# Mutating a minibinder against the Sgk3 PX domain

The target was the PX domain of the mouse serine/threonine-protein kinase Sgk3.

Target sequence: SCPSVSIPSSDEHREKKKRFTVYKVLVSVGRSEWFVFRRYAEFDKLYNSLKKQFPAMALKIPAKRIFGDNFDPDFIKQRRAGLNEFIQNLVRYPELYNHPDVRAFLQMDSPRH

Starting binder sequence: MKKKIIKTIKAKILPDFDDASVEPGKSKKKVVVIKKEKNGYFIDNDIANKLEGKNVEIIVYEEE

Modelled complex:
Amino acid sequence: SCPSVSIPSSDEHREKKKRFTVYKVLVSVGRSEWFVFRRYAEFDKLYNSLKKQFPAMALKIPAKRIFGDNFDPDFIKQRRAGLNEFIQNLVRYPELYNHPDVRAFLQMDSPRH
Amino acid sequence: MKKKIIKTIKAKILPDFDDASVEPGKSKKKVVVIKKEKNGYFIDNDIANKLEGKNVEIIVYEEE
């Protein structure tokens, strides 16, 4: 069965003195559903790996912020929507959702769900 | 939709976890365009990743 994904929400985490957003990724395969928690940098790493291997594919990921307020609710919402679109495109193509980096990112081979 | 150039900066592109950052730079040959919006300044992901660690001239623009 083809996987289905979405990013229904995000939450702010604090580790030591650093704040960052963690996105809650919902993964569905057949009757199984589970969540994967990922920050933007993890999506970015996956994107770069796939872009190198599939340069002709029109993969897109939200732009990076270089200056500004990283906790603006509108920024977080806009980024979440873009990340949602990115992962939904990953599961449209078998060469992507069967790719080991994608499967690891979505925890598709984990015995636990 | 019109682009309005605000300023030009000589900078070195650096990674910053979920974002990108800059420090003063030297090179004038490679030009990078970044967009200013209400909530911050944004650089295309592909451009930021390919130019990581490199000196560039940054053109800052906004749309009206």
């Amino acid at each position: 069965s083809c996987p289905s994904v979405s990013i229904p929400s995000s939450d702010e985490h604090r580790e030591k003195k650093k704040r960052f957003t963690v996105y809650k990724v919902l993964v569905s395969v057949g009757r199984s559903e589970w969540f994967v928690f990922r920050r933007y940098a993890e999506f970015d790493k996956l994107y770069n790996s796939l872009k190198k291997q599939f340069p002709a594919m029109a993969l897109k990921i939200p732009a990076k912020r270089i200056f500004g307020d990283n906790f603006d609710p509108d920024f977080i919402k806009q980024r979440r929507a873009g990340l949602n679109e990115f992962i939904q495109n990953l599961v449209r193509y078998p060469e992507l959702y069967n790719h080991p980096d994608v499967r690891a990112f979505l925890q598709m081979d984990s015995p636990r769900h | 939709m019109k682009k309005k150039i605000i300023k030009t900066i000589k900078a070195k592109i650096l990674p910053d976890f979920d974002d990108a950052s800059v420090e003063p730079g030297k090179s004038k040959k490679k030009v990078v365009v970044i967009k200013k919006e209400k909530n911050g300044y944004f650089i295309d992901n592909d451009i930021a990743n390919k130019l990581e660690g490199k000196n560039v001239e940054i053109i800052v623009y906004e749309e009206e």

All structures were predictions, and the binding outcomes were computed from their interfaces rather than measured.

1. The first mutant, with glutamine in place of the binder's Asn39, performed about as well in silico as the starting design. This loop residue kept its backbone hydrogen bond to target Arg65 and its contact with Phe75, while reaching Asp74 too. A backbone bond needs no particular side chain, which may explain the tolerance. The starting design remained the parent sequence, the best so far and the basis for further mutations.

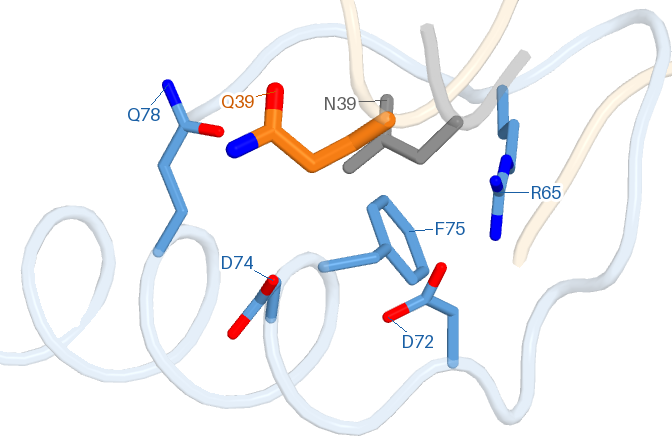
Glutamine (orange) in place of binder Asn39 (gray), with target Arg65, Asp74, Phe75 and their neighbours in blue. In every panel, a dashed line is a polar contact in that particular model; a bond that most other predictions lack is treated as absent in the text.

2. Isoleucine in place of both Phe17 and Ser21, methionine in place of Ala20 and tyrosine in place of Asn49 left predicted binding essentially unchanged. Binder Met20 added a backbone hydrogen bond to target Phe67, and Tyr49, on the binder's helix, hydrogen-bonded to target Asp44 and Asn48. Lost packing at binder Tyr41, Ile43 and Asn45 may have offset these gains. None of the mutations was kept.

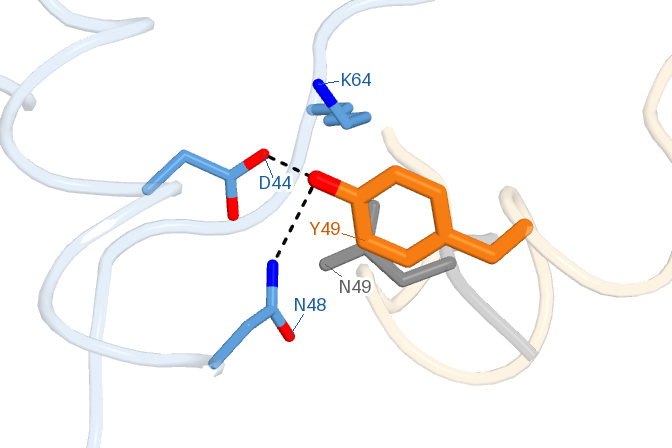
Tyrosine in place of Asn49, with target Asp44, Asn48 and Lys64.

3. With methionine in place of Ala20, isoleucine in place of Pro24, alanine in place of Ser27 and tyrosine in place of Asn49, the binder underperformed in silico. It could not be placed reliably on the target, so no contacts explained the decline. The previous mutant had tolerated Met20 and Tyr49, casting some suspicion on positions 24 and 27, although neither had steadily touched the target.

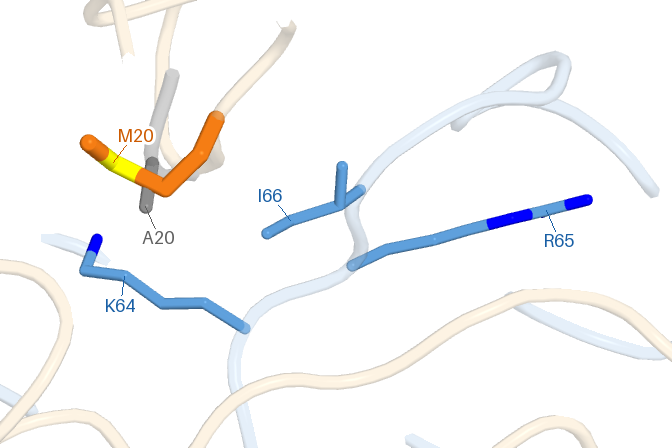
Methionine in place of Ala20, with target Lys64, Arg65 and Ile66.

4. Aspartate in place of Phe17 and proline in place of Ala20 gave what was expected to be a stronger binder. In the binder's loop, Phe17 had simply rested against target Lys18, whereas Asp17 formed salt bridges with Lys18 and Arg39. Proline, lacking an amide hydrogen, gave up the backbone bond to target Arg65 but lay against Lys64 and Ile66. Charge matching and a stiffer loop could each have helped. Both mutations entered the parent sequence.

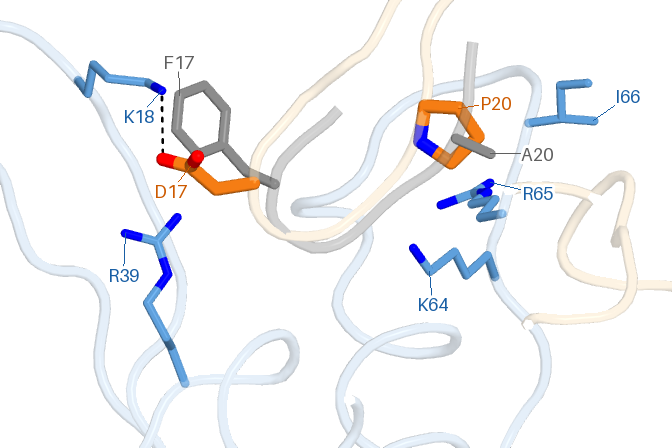
Aspartate in place of Phe17 and proline in place of Ala20, with target Lys18, Arg39, Lys64 and Ile66.

5. Proline in place of Asn45 underperformed the parent sequence in silico. On the binder's helix, asparagine had hydrogen-bonded to target Tyr40 and Asp44. Proline exchanged those bonds for packing against target Ile61, Ala63 and Lys64, while binder Ile9, Val22 and Ile34 lost contacts with target Ile66 or Phe67. In this background, the exchange apparently did not pay.

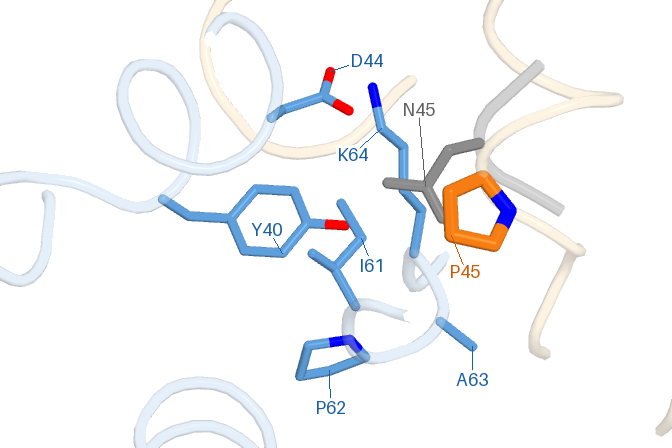
Proline in place of Asn45, with target Tyr40, Asp44, Ile61, Ala63 and Lys64.

6. A mutant with leucine in place of Ile9, phenylalanine in place of Pro20, glutamine in place of Asp46 and lysine in place of Asn49 was expected to be a weaker binder. Phe20 restored the backbone bond to target Arg65, but Gln46 lost the salt bridge to target Lys51, and Lys49 only grazed target Asn48. Binder Asp17 also lost its salt bridges. Poorer charge pairing was a plausible cause, though no mutation could be singled out.

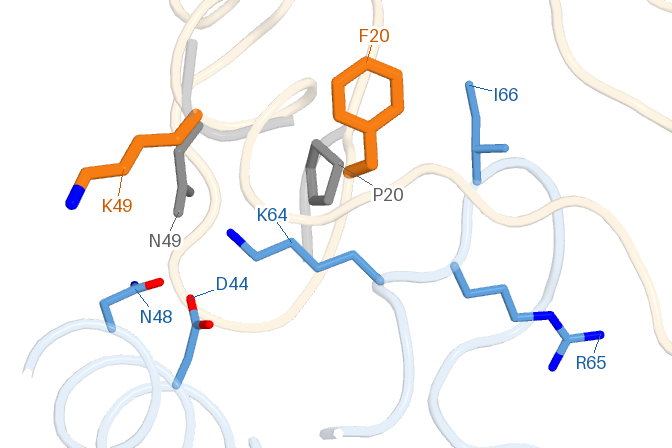
Phenylalanine in place of Pro20 and lysine in place of Asn49, with target Asn48, Lys64, Arg65 and Ile66.

7. Aspartate in place of Asn39 underperformed by a wide margin in silico. Asparagine had hydrogen-bonded to target Gln78 and, through its backbone, to Arg65; the mutant yielded no trustworthy complex. Because aspartate has nearly the same shape, its charge was the likely problem, probably through repulsion from the target's nearby Asp72 and Asp74.

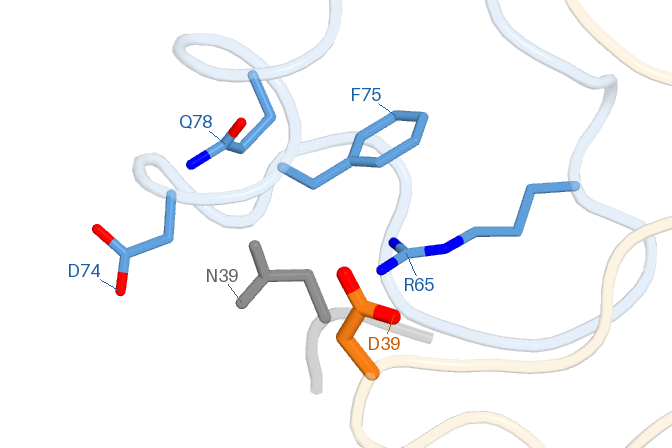
Aspartate in place of Asn39, with target Arg65, Asp74, Phe75 and Gln78.

8. Leucine in place of Asp19, together with aspartate in place of Pro20, was expected to make a far weaker binder. Asp19 had formed a salt bridge with target Arg79 and a hydrogen bond to the backbone of Arg65, neither of which a leucine side chain can supply. Losing proline's packing may have added to the cost, but the modelled complex was too uncertain to tell.

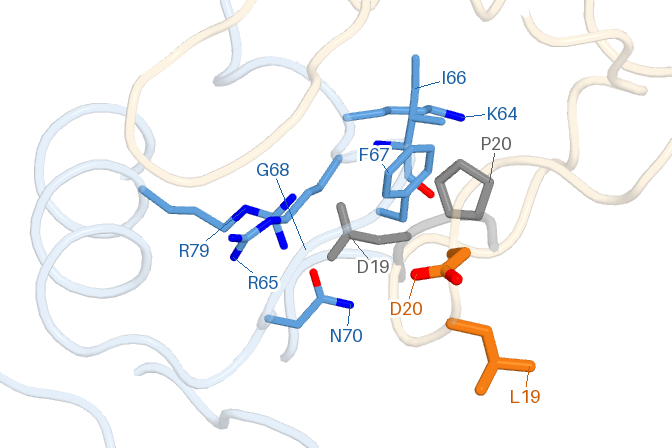
Leucine in place of Asp19 and aspartate in place of Pro20, with target Lys64, Arg65, Ile66 and Arg79.

9. With threonine in place of Asn39, the mutant roughly tied the parent sequence in silico and was not kept. Threonine preserved the hydrogen bonds to target Arg65 and Gln78 and touched Asp74 and Phe75, although some packing on target Ile66 and Phe67 disappeared elsewhere. As with glutamine, a neutral polar side chain seemed sufficient here.

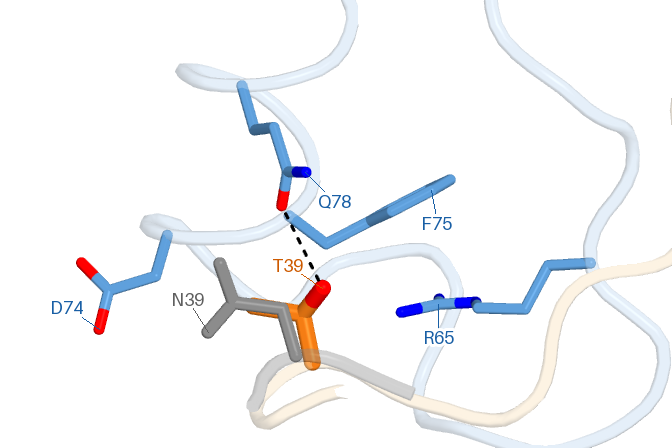
Threonine in place of Asn39, with target Arg65, Asp74, Phe75 and Gln78.

10. Isoleucine in place of Val22, valine in place of Ile34, proline in place of Asn45 and arginine in place of Asn49 together outperformed the parent sequence in silico. Arg49 traded a hydrogen bond to target Lys64 for a salt bridge with Asp44 and a hydrogen bond to Asn48. On the binder's strands, Ile22 still covered target Ile66 and Phe67, while Val34 shifted from Phe67 to Ile66. Pro45 packed as in mutant 5, where it had hurt alone, so its companions probably compensated, perhaps through Arg49 taking over the contact with Asp44. All four were carried forward.

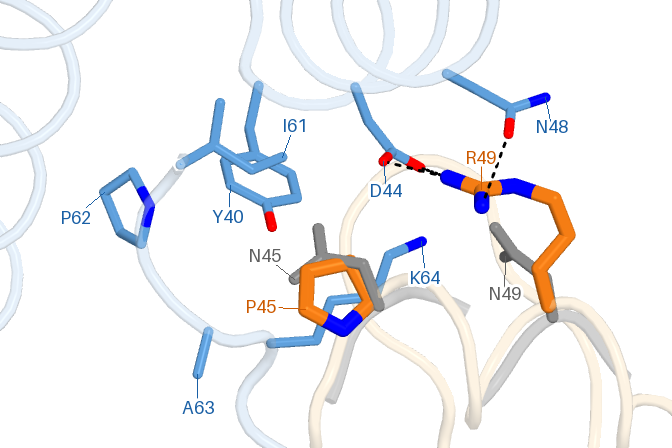
Proline in place of Asn45 and arginine in place of Asn49, with target Asp44, Asn48, Ile61 and Lys64.

11. Histidine in place of Phe42 and tryptophan in place of Asp46 were expected to weaken binding greatly, and no dependable binding geometry emerged. Phe42, on a binder strand, had nestled among target Ala63, Arg65 and Phe75, while Asp46 had bonded to target Tyr47 and Lys51. A more polar ring at the first site, or a bulky uncharged one at the second, could have been responsible.

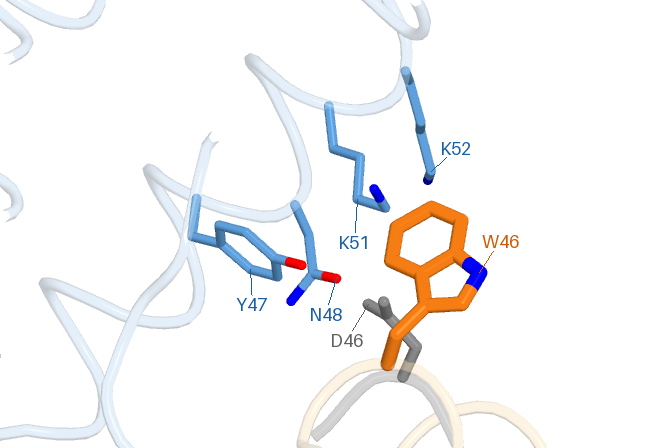
Tryptophan in place of Asp46, with target Tyr47, Asn48, Lys51 and Lys52.

12. The mutant carrying phenylalanine in place of Ile9 and asparagine in place of Asp19 underperformed in silico. Asn19 kept the hydrogen bond to the target's Arg65 backbone but reduced the salt bridge with Arg79 to a hydrogen bond. On the binder's first strand, Phe9 lost isoleucine's contact with target Phe67. This mutant alone could not show which loss mattered.

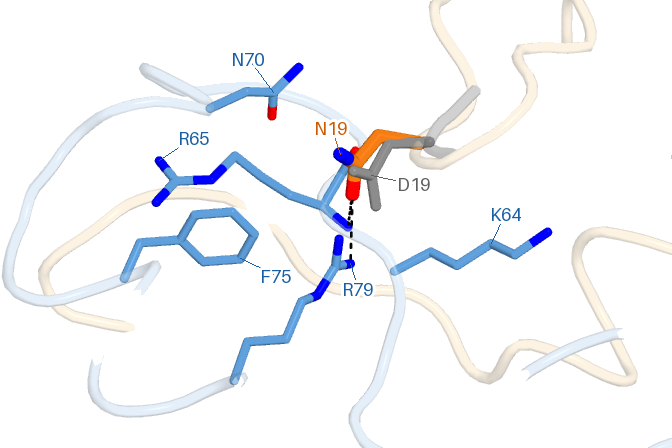
Asparagine in place of Asp19, with target Arg65, Asn70 and Arg79.

13. Lysine in place of Asn39 and aspartate in place of Pro45 produced what was expected to be a much weaker binder. Lys39 formed salt bridges with target Asp72 and Asp74, but Asp45 gave up proline's packing and brought a negative charge close to target Asp44. Binder Asp17 also lost its bridge to target Arg39. Repulsion may have outweighed the new ion pairs, although Lys39 was never tested alone.

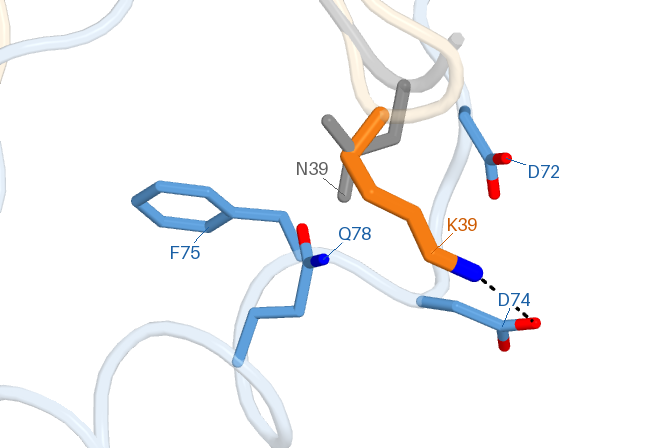
Lysine in place of Asn39, with target Asp72, Asp74, Phe75 and Gln78.

14. Phenylalanine in place of Ile9, now by itself, outperformed the parent sequence in silico and was retained. Phe9 had no steady target contact, so any benefit was presumably indirect. Binder Lys38 gained a salt bridge to target Asp74 and binder Tyr41 settled against target Ile66, though the binder's Ile22 lost packing. Mutant 12 differed from this one only by Asn19, which pointed to the value of a negative charge there.

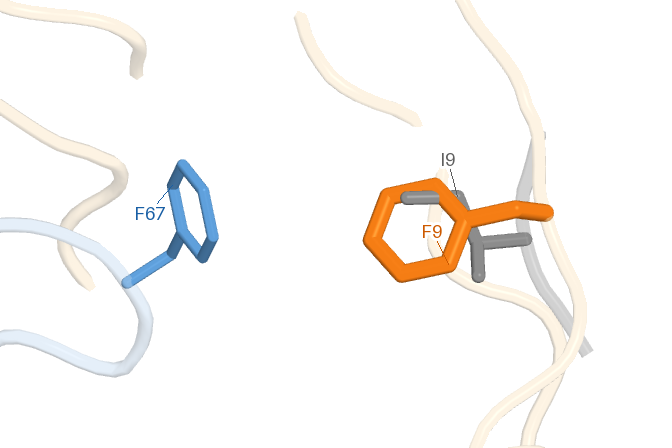
Phenylalanine in place of Ile9, with target Phe67.

15. With tryptophan in place of Asp18 and glutamate in place of Asp19, the binder underperformed severely in silico. The aspartates had formed salt bridges with target Arg39 and Arg79, respectively. In the altered pose, Trp18 lay against target Glu15, Lys18, Arg19 and Phe20, Glu19 paired with target Arg65, and binder Pro20 lost its packing. The larger side chains seemed to displace the loop from its basic partners.

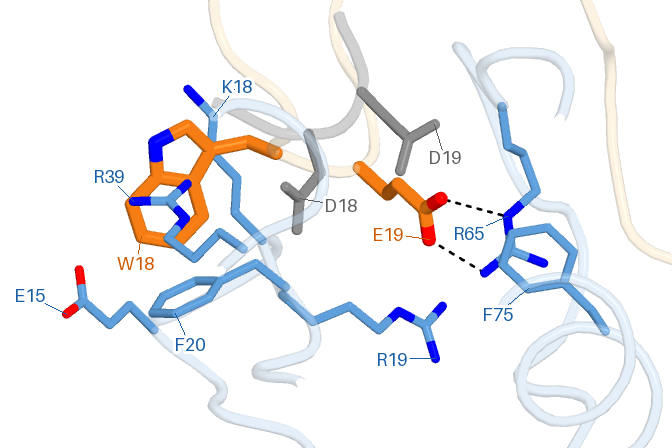
Tryptophan in place of Asp18 and glutamate in place of Asp19, with the old binder overlaid on the new pose and target Lys18, Arg19, Arg39 and Arg65.

16. Leucine in place of Tyr41 was expected to give a stronger binder and joined the parent sequence. At this strand position, both residues made backbone hydrogen bonds with target Ile66 and Phe67 and packed against them. The contacts therefore did not explain the gain, though a smaller aliphatic side chain may have fitted this hydrophobic pair more comfortably.

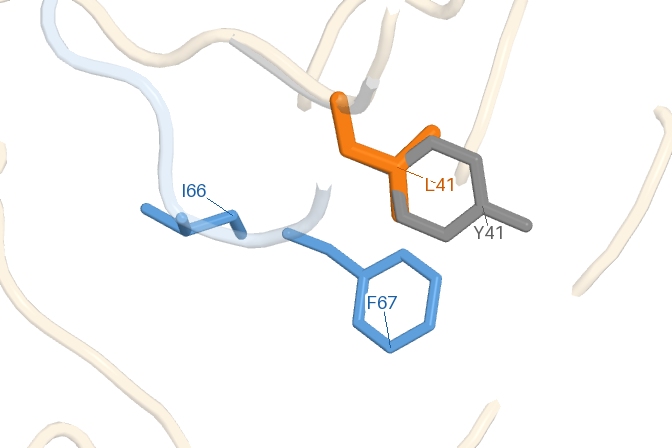
Leucine in place of Tyr41, with target Ile66 and Phe67.

17. Leucine in place of Pro24, combined with tyrosine in place of Leu41, underperformed markedly in silico. Position 24 stayed clear of the target and position 41 kept its partners, although binder Asp16 lost a salt bridge to target Lys18. Undoing the previous mutation probably accounted for part of the decline. Pro24, also replaced in mutant 3, may have helped hold the binder's shape.

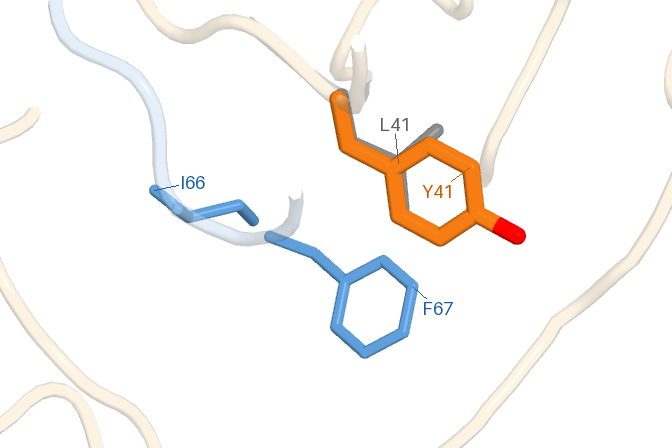
Tyrosine in place of Leu41, with target Ile66 and Phe67.

18. The mutant with arginine in place of Lys12 was expected to be a slightly weaker binder. Neither side chain steadily reached the target from the binder's first strand. The small effect may have been indirect, as binder Asp16 lost its bridge to target Lys18, and binder Pro20 and Val34 parted from target Ile66.

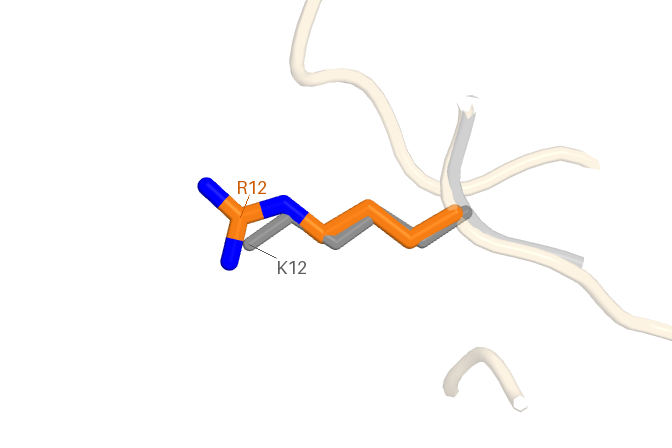
Arginine in place of Lys12, with no target residue near enough to draw.

19. Proline in place of Asp17, leucine in place of Pro20, tyrosine in place of Leu41 and asparagine in place of Pro45 heavily underperformed the parent sequence in silico. The complex was too uncertain to interpret. Each mutation removed a residue acquired in an earlier improvement, including the aspartate that paired with target Lys18 and Arg39, so several losses may have accumulated.

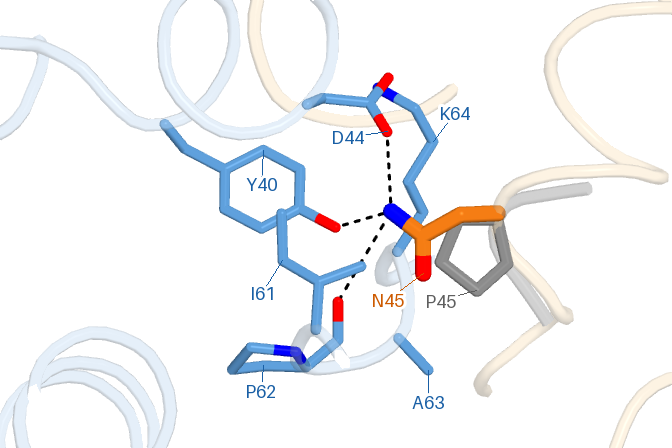
Asparagine in place of Pro45, with target Tyr40, Asp44, Ile61, Ala63 and Lys64.

The best design overall was mutant 16, which was expected to be a far stronger binder than the starting design. It had acquired Phe9, Asp17, Pro20, Ile22, Val34, Leu41, Pro45 and Arg49.

Final binder sequence: MKKKIIKTFKAKILPDDDDPSIEPGKSKKKVVVVKKEKNGLFIDPDIARKLEGKNVEIIVYEEE

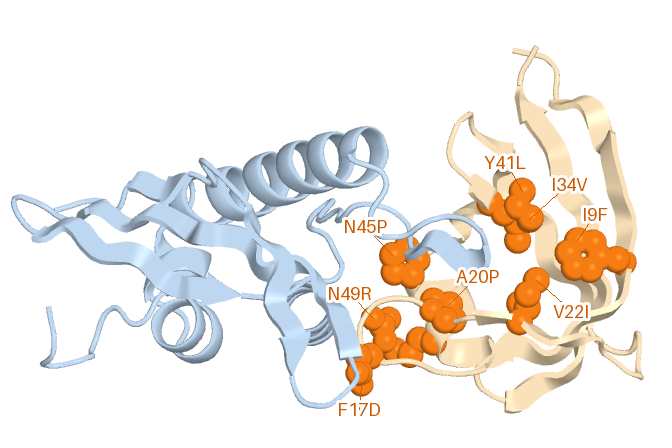
The final complex, with the target pale blue, the binder pale orange and side chains that differ from the start as orange spheres.

Against this target, the predictions favored an acidic loop, a paired strand with hydrophobic packing, and a helix with matched charges. In the loop, aspartates at binder positions 16 to 19 met target Lys18, Arg39 and Arg79. Binder Leu41 and Ile43 paired their backbones with target Lys64, Ile66 and Phe67, while nonpolar binder Pro20, Ile22 and Val34 surrounded that isoleucine. Binder Phe42 rested among target Ala63, Arg65 and Phe75. On the helix, the favored combination was an acid at 46 for target Lys51, arginine at 49 for target Asp44 and proline at 45, which was favored only alongside other mutations. Position 39 suited a neutral polar side chain.

The predictions disfavored an acid at binder position 39 and loss of the charge at 19. Less certainly, since the mutations came in groups, they also argued against an acid at 45, larger residues at 18 and 19, and replacing Pro24, Phe42 or Asp46.